User: The target is a polymerase nucleotidyl transferase domain-containing protein from Methanosarcinales, and the binder is a 66-residue minibinder.

Target sequence: MDKEEIIKIIRDEVSKEFGAERIKDVEYFGPCEGDDLDVIVYVEGINERNNDTMGVRMRLFDMFLEMDIDVLLRIARAKDDMCKEVVA

Starting binder: NPSSKSMFEELAEFLLELIDYIKEQPGVSKEAIEKLDKLKEEVINVPEGKKKELKELKKEIEKVMQ

A model of the two together, with the target as the first chain:
């Protein structure tokens, strides 16, 4: 499964949970260090302690385990400057 | 590569978070909490790299949710 298909699956599930408008950025890297892909999704207004993301993470982890692909997924709280601090 | 965490470590951390999430849900029984506490110990004790053991524990945790 290629990177674009993996990212689409992740975007679709996160959009179902939070609405596409709250997805502020998606970063991906790899393959590296035993992962087929590492993905970080930045979502506006979520709880960093993961209470709001557990449902979508559970579904995505289950889907990727069934596909036998190793995806490292993080769903992080987006702040106005989080991606820009990395760049700036 | 902001992450050097192995998939084993990510899955283990996910399962620990899932257990805590379930225990915090309204209406969870004392029996379910006791099973989840035992499963949490089992996740912690899975030897590094044994992803299949973590997958089996995930299935056991999901059974408690039912």
């Amino acid at each position: 499964m290629d990177k674009e298909e993996i990212i689409k699956i992740i975007r679709d599930e996160v959009s179902k949970e939070f609405g596409a408008e709250r997805i502020k950025d998606v970063e991906y890297f790899g393959p590296c260090e035993g992962d087929d892909l590492d993905v970080i999704v930045y979502v506006e207004g979520i709880n960093e302690r993961n209470n709001d993301t557990m449902g979508v993470r559970m579904r995505l982890f289950d889907m990727f385990l069934e596909m036998d692909i190793d995806v490292l997924l993080r769903i992080a709280r987006a702040k106005d400057d989080m991606c820009k601090e990395v760049v700036a | 590569n902001p992450s050097s965490k192995s998939m084993f470590e990510e899955l283990a951390e996910f399962l620990l978070e899932l257990i805590d999430y379930i225990k915090e849900q309204p209406g969870v029984s004392k029996e379910a909490i006791e099973k989840l506490d035992k499963l949490k110990e089992e996740v912690i004790n899975v030897p590094e790299g044994k992803k299949k053991e973590l997958k089996e524990l995930k299935k056991e945790i999901e059974k408690v949710m039912q």

What does the site look like?

Reply: A target helix presents hydrophobic M54, M58, F61 and L65 alongside charged R57 and D62. Target strands add F29, V71 and L72, with acidic D36, D38 and D70 nearby. The binder meets this surface mainly through helices 1 and 3. All structures and changes in binding here are computed predictions, not laboratory measurements. Each trial mutates the baseline, meaning the best design so far, and is compared with it.

User: Is there any binding benefit from E62I?

Reply: No predicted benefit, and no harm. Binder E62, on helix 3, sits close to the like charge of target D62. Isoleucine removes that charge, but the variant has no reliable pose to show why this brings no gain.

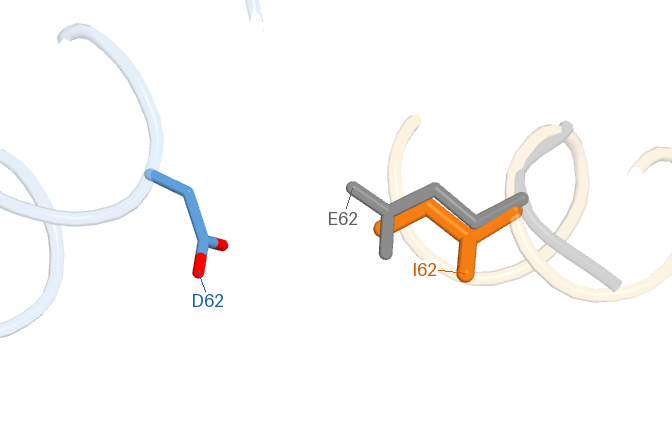
E62I overlaid on the earlier pose near target D62, with the old side chain gray, the new one orange and target residues blue. Dashes in these pictures mark polar contacts in a single prediction; some don't hold up in repeat predictions, and the text doesn't count them.

User: Say what K58F does to the interaction with the target.

Reply: It tightens the predicted interaction greatly, and becomes the baseline. The helix 3 lysine forms a salt bridge with target D62, whereas phenylalanine lies against target M58, F61, D62 and L65. The pose shifts, bringing binder M7 against target D36, binder F14 against target L72, and binder E10 near target D38. Covering the hydrophobic patch with a ring probably outweighs the lost salt bridge.

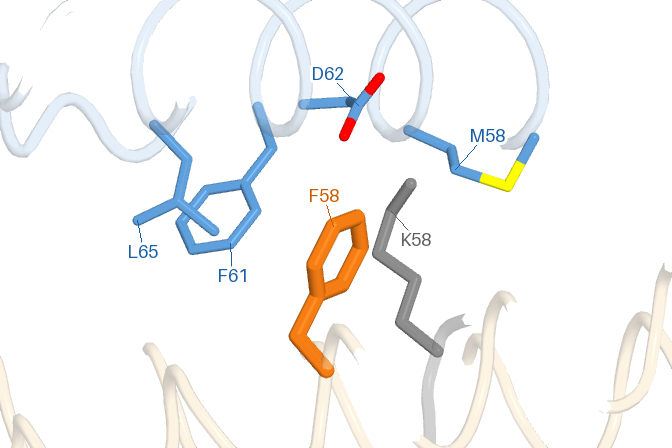
K58F with target M58, F61, D62 and L65.

User: Is the Y21F variant a stronger or weaker binder than the baseline?

Reply: Neither; it is predicted to be about on par. Both rings reach from helix 1 to target N51 and M54, which suggests that the tyrosine hydroxyl adds little.

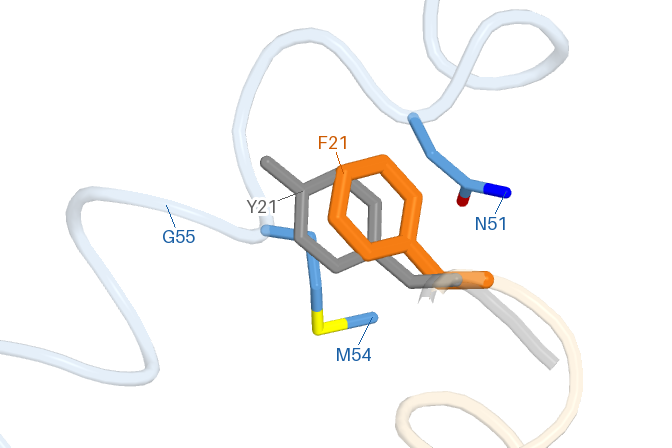
Y21F with target N51, M54 and G55.

User: Does S3Q bring any binding benefit?

Reply: Neither benefit nor harm is predicted. Binder S3 lies in a loop with no lasting target contact, and glutamine only grazes target F29, probably too lightly to matter.

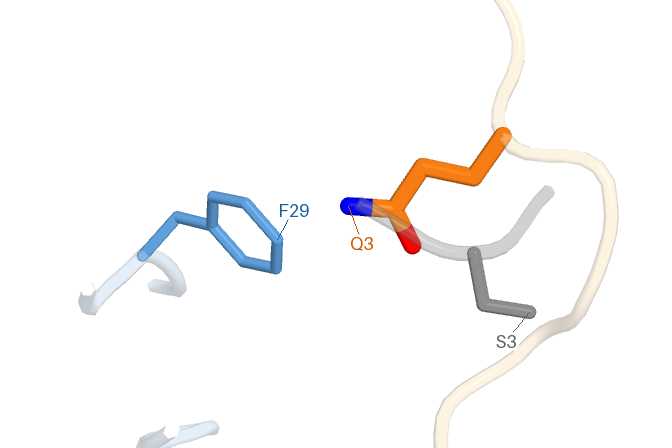
S3Q near target F29, with the old binder overlaid on the new pose.

User: What does L11V do to the interaction?

Reply: Nothing notable; the modelled interaction holds. The helix 1 leucine touches target F61 and L72, while the shorter valine keeps only F61. A smaller hydrophobic side chain seems sufficient, though the baseline keeps leucine.

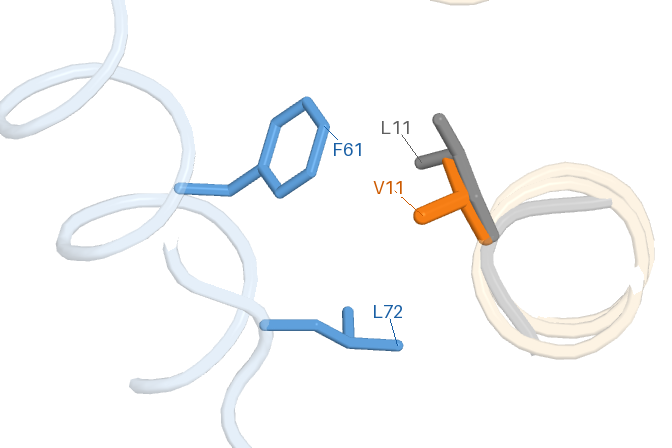
L11V with target F61 and L72.

User: Does Y21R make a stronger or weaker binder than the baseline?

Reply: Much weaker, by prediction. Arginine gives up the ring's contact with target M54, lying instead along target N50 and N51 and hydrogen bonding to N51 and the backbone of target R49. The pose shifts, and among other changes binder F14 loses target F61. The new polar contacts apparently cannot make up for the disturbed hydrophobic packing.

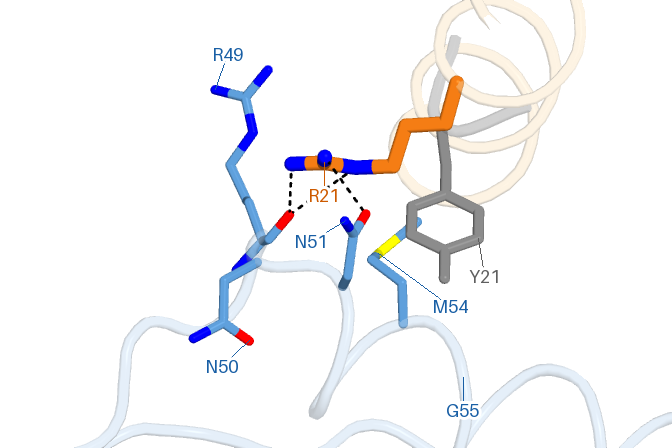
Y21R with target R49, N50, N51, M54 and G55.

User: Any binding benefit from P2F?

Reply: None is predicted, nor any cost. The binder's loop proline rests on target F29, and phenylalanine reaches target I40 as well. Extra contact from a possibly mobile chain end seems to count for little.

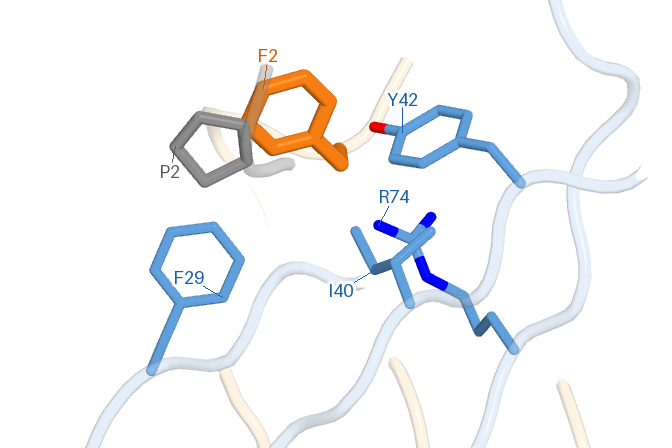
P2F with target F29, I40, Y42 and R74, the old binder overlaid on the new pose.

User: Say what L18R does to the interaction.

Reply: It loosens the predicted interaction severely. Binder L18, on helix 1, sits against target M54 and M58. The variant cannot be placed with confidence, but a charge among those nonpolar methionines is a plausible cause.

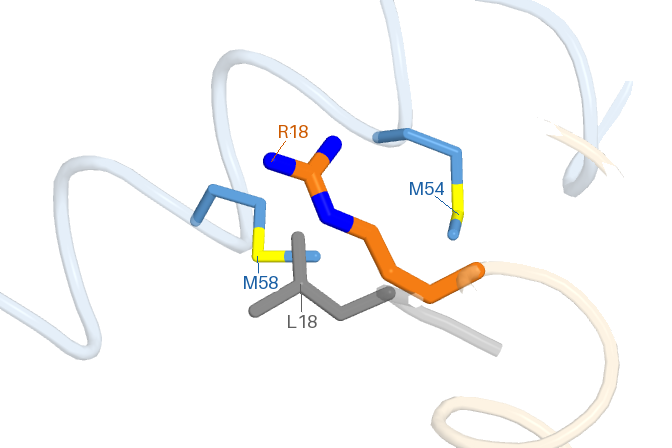
L18R with target M54 and M58.

User: Is the F58M variant stronger or weaker than the baseline?

Reply: Far weaker in the predictions. Binder F58 spans target M58, F61, D62 and L65, while methionine retains only F61 and the pose shifts. A flexible chain seems a poor substitute for the broad, rigid ring.

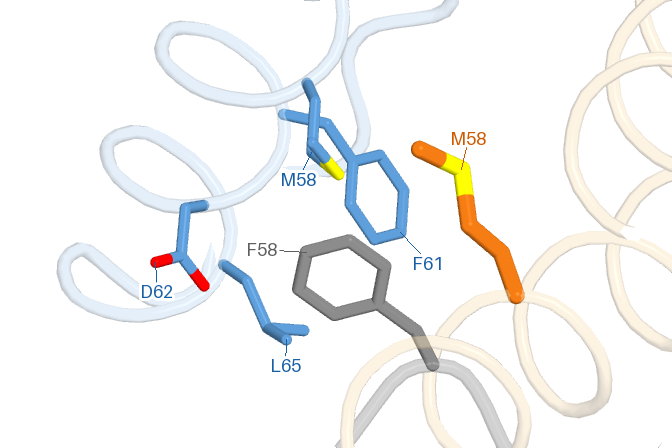
Binder mutation F58M with target M58, F61, D62 and L65.

User: Is there any benefit from F58L?

Reply: None. It is a large predicted liability. No dependable pose shows which of the ring's contacts survive. Together with the lysine and methionine results, this suggests that binder position 58 needs aromatic size and shape as well as hydrophobicity.

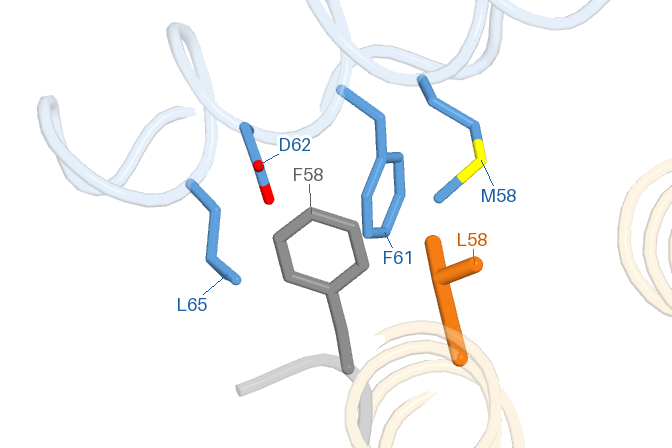
F58L with target M58, F61, D62 and L65.

User: How does K51E affect the interaction?

Reply: The computed interaction stays about the same. In the baseline, K51 on binder helix 3 forms a salt bridge with target D36, and glutamate finds no consistent partner. That bridge may be worth little, as is common where water competes for the charges.

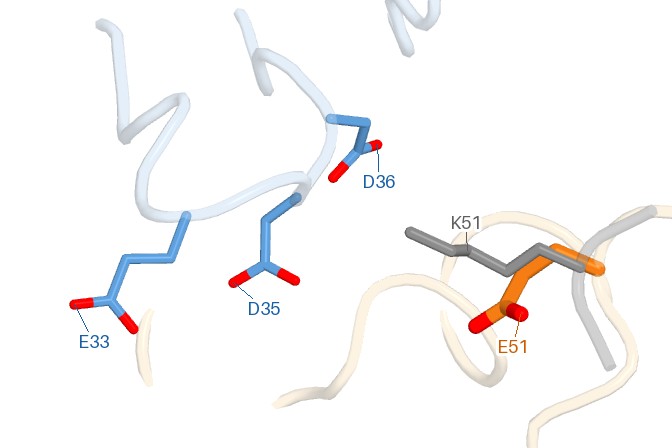
K51E with target E33, D35 and D36.

User: Is L11R a stronger or weaker binder than the baseline?

Reply: It is expected to be much weaker. Arginine trades leucine's packing against target F61 and L72 for a salt bridge with target D35, and binder F14 also loses target L72. Since valine is tolerated, the position appears to depend more on nonpolar character than on exact size.

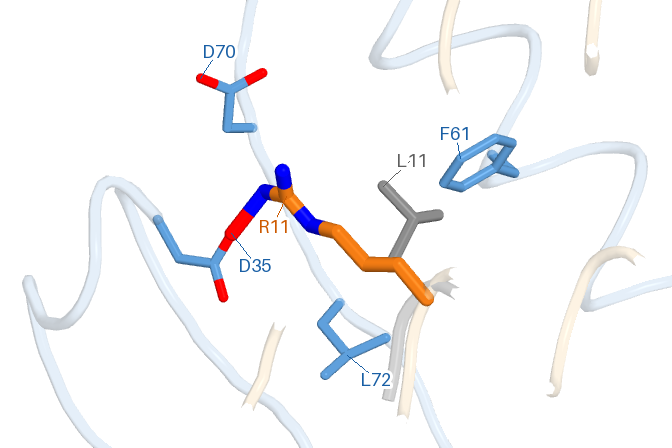
L11R with target D35, F61, D70 and L72.

User: Does F14L offer any binding benefit?

Reply: No, it carries a heavy predicted cost. Binder F14, on helix 1, contacts target M54, R57, F61 and L72, linking the helix and strand sides of the site. Leucine may be too small to span them, although its pose is too uncertain to confirm that.

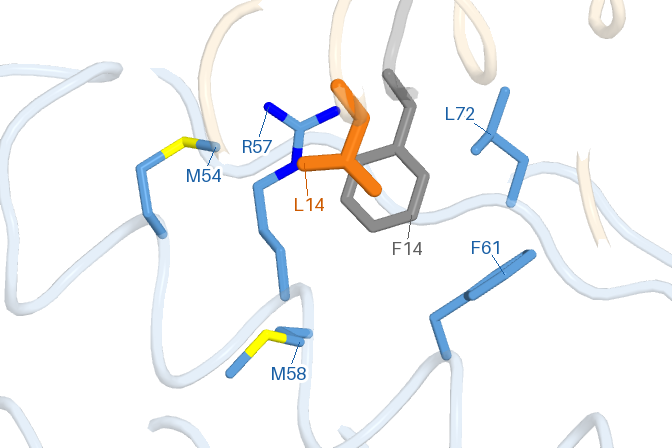
F14L with target M54, R57, M58, F61 and L72.

User: Say what S3V does to the interaction.

Reply: Little; it is predicted to hold. Valine gains a contact with target F29 that serine lacks, while binder L11 loses target L72. As with glutamine, this loop position seems to have little influence.

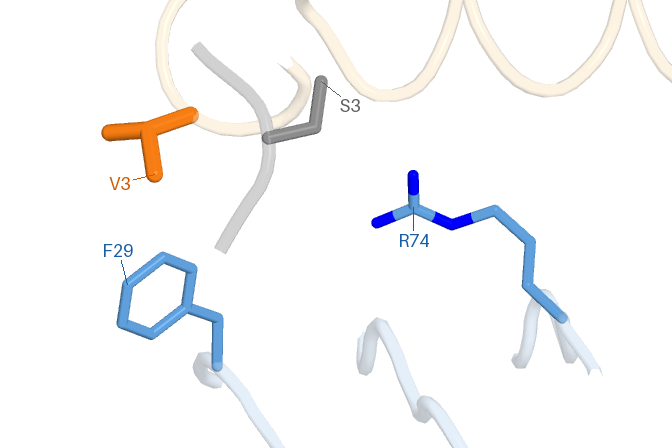
S3V with target F29 and R74.

User: Is E10V stronger or weaker than the baseline?

Reply: Weaker, as modelled. Binder E10, on helix 1, lies near the like charge of target D38. Valine removes that pairing and touches target L72, which looks favorable locally. However, binder P2 loses target F29 and binder F14 loses target L72, and those losses may outweigh the gain.

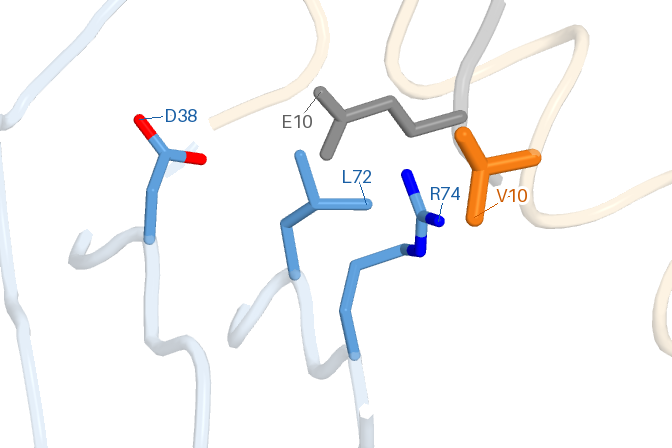
E10V with target D38, L72 and R74.

User: Any binding benefit from F14M?

Reply: None; predicted binding falls sharply. The variant has no trustworthy pose to compare with phenylalanine's contacts at target M54, R57, F61 and L72. With leucine also faring badly, the likely missing feature is the aromatic ring.

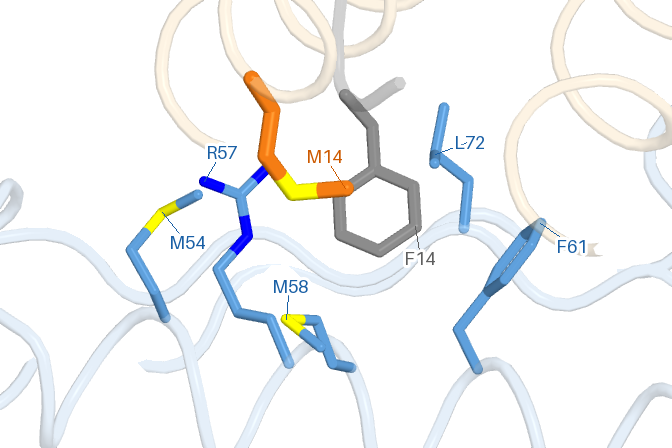
F14M with target M54, R57, M58, F61 and L72.

User: What does F14W do to the interaction?

Reply: It loosens the predicted interaction, though less than leucine or methionine does. Tryptophan keeps target M54, R57 and F61 and adds target M58, but loses target L72. Binder P2 and M7 also lose target F29 and D36, respectively. An aromatic ring seems to help, with phenylalanine the closer fit.

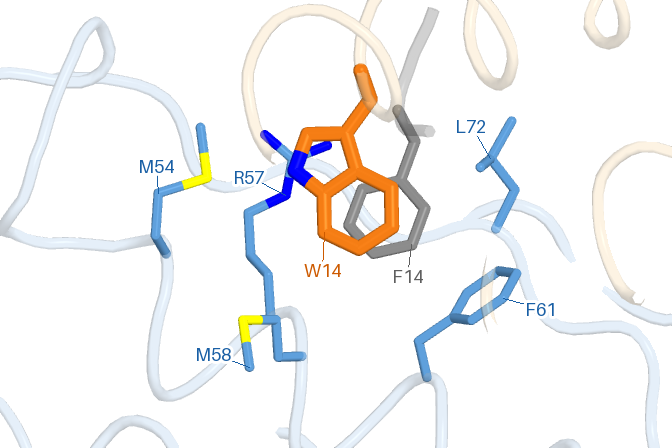
F14W with target M54, R57, M58, F61 and L72.

User: Is the M7F variant a stronger or weaker binder than the baseline?

Reply: Stronger by prediction, so it becomes the baseline. The helix 1 methionine touches target D36, L37, D38 and L72, and phenylalanine exchanges D38 for target D70 and V71. Binder E10 leaves the vicinity of target D38 and forms a salt bridge with target R74, while binder F14 gains target M58 and binder K51 gains target D70. The ring's fit and these adjustments may both contribute. The R74 bridge alone is no guarantee, since it also appears with Y21R, F58M and L11R.

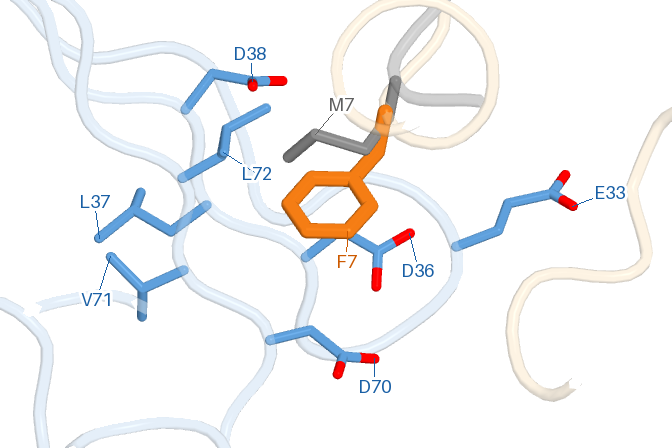
M7F with target E33, D36, L37, D38, D70, V71 and L72.

User: Is there any binding benefit from E17L?

Reply: None. It is a predicted liability. Binder E17, on helix 1, forms a salt bridge with target R57, which leucine replaces with packing against target M54. Among other rearrangements, binder F7 loses target D36 and L37, and binder F14 loses target L72. The bridge may help hold the helix in position.

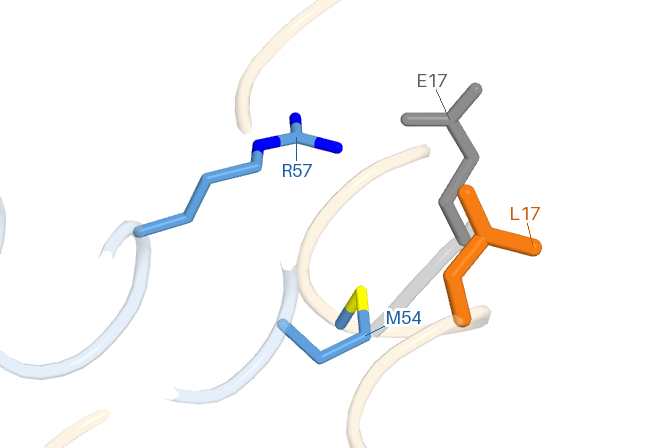
E17L with target M54 and R57.

User: Which design comes out best overall?

Reply: The one carrying K58F and M7F. It is predicted to bind far better than the starting design, and its interface is modelled with confidence.

Final binder: NPSSKSFFEELAEFLLELIDYIKEQPGVSKEAIEKLDKLKEEVINVPEGKKKELKELFKEIEKVMQ

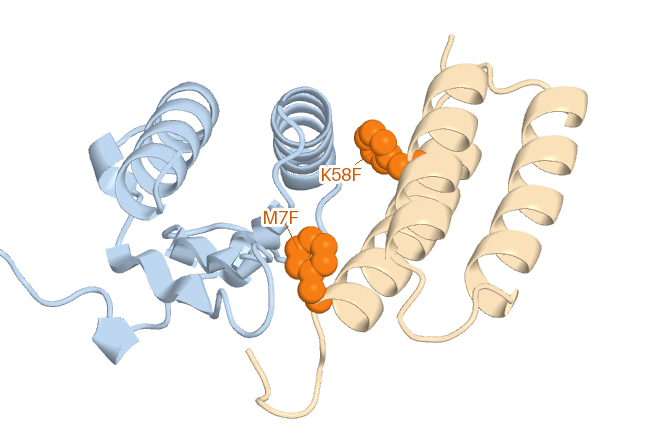
The whole final complex, with the target pale blue, the binder pale orange and the mutated binder side chains F7 and F58 as orange spheres.

User: What does this target want from a binder?

Reply: The predictions favor a hydrophobic face built around phenylalanines. Binder F58 covers target M58, F61 and L65, binder F14 reaches from the target helix to L72, and binder F7 lies over target L37, V71 and L72. Supporting them are nonpolar side chains at binder positions 11, where leucine or valine serves, and 18, plus tyrosine or phenylalanine at 21. Glutamate is favored over the nonpolar residues tried at binder positions 10 and 17, where it pairs with target R74 and R57, respectively. The mutations tried at binder positions 2, 3, 51 and 62 make little difference.

In the binder, the predictions argue against arginine at 11, 18 or 21, even where it adds polar contacts. They also disfavor leucine or methionine in place of the rings at 14 and 58, and the bulkier tryptophan at 14.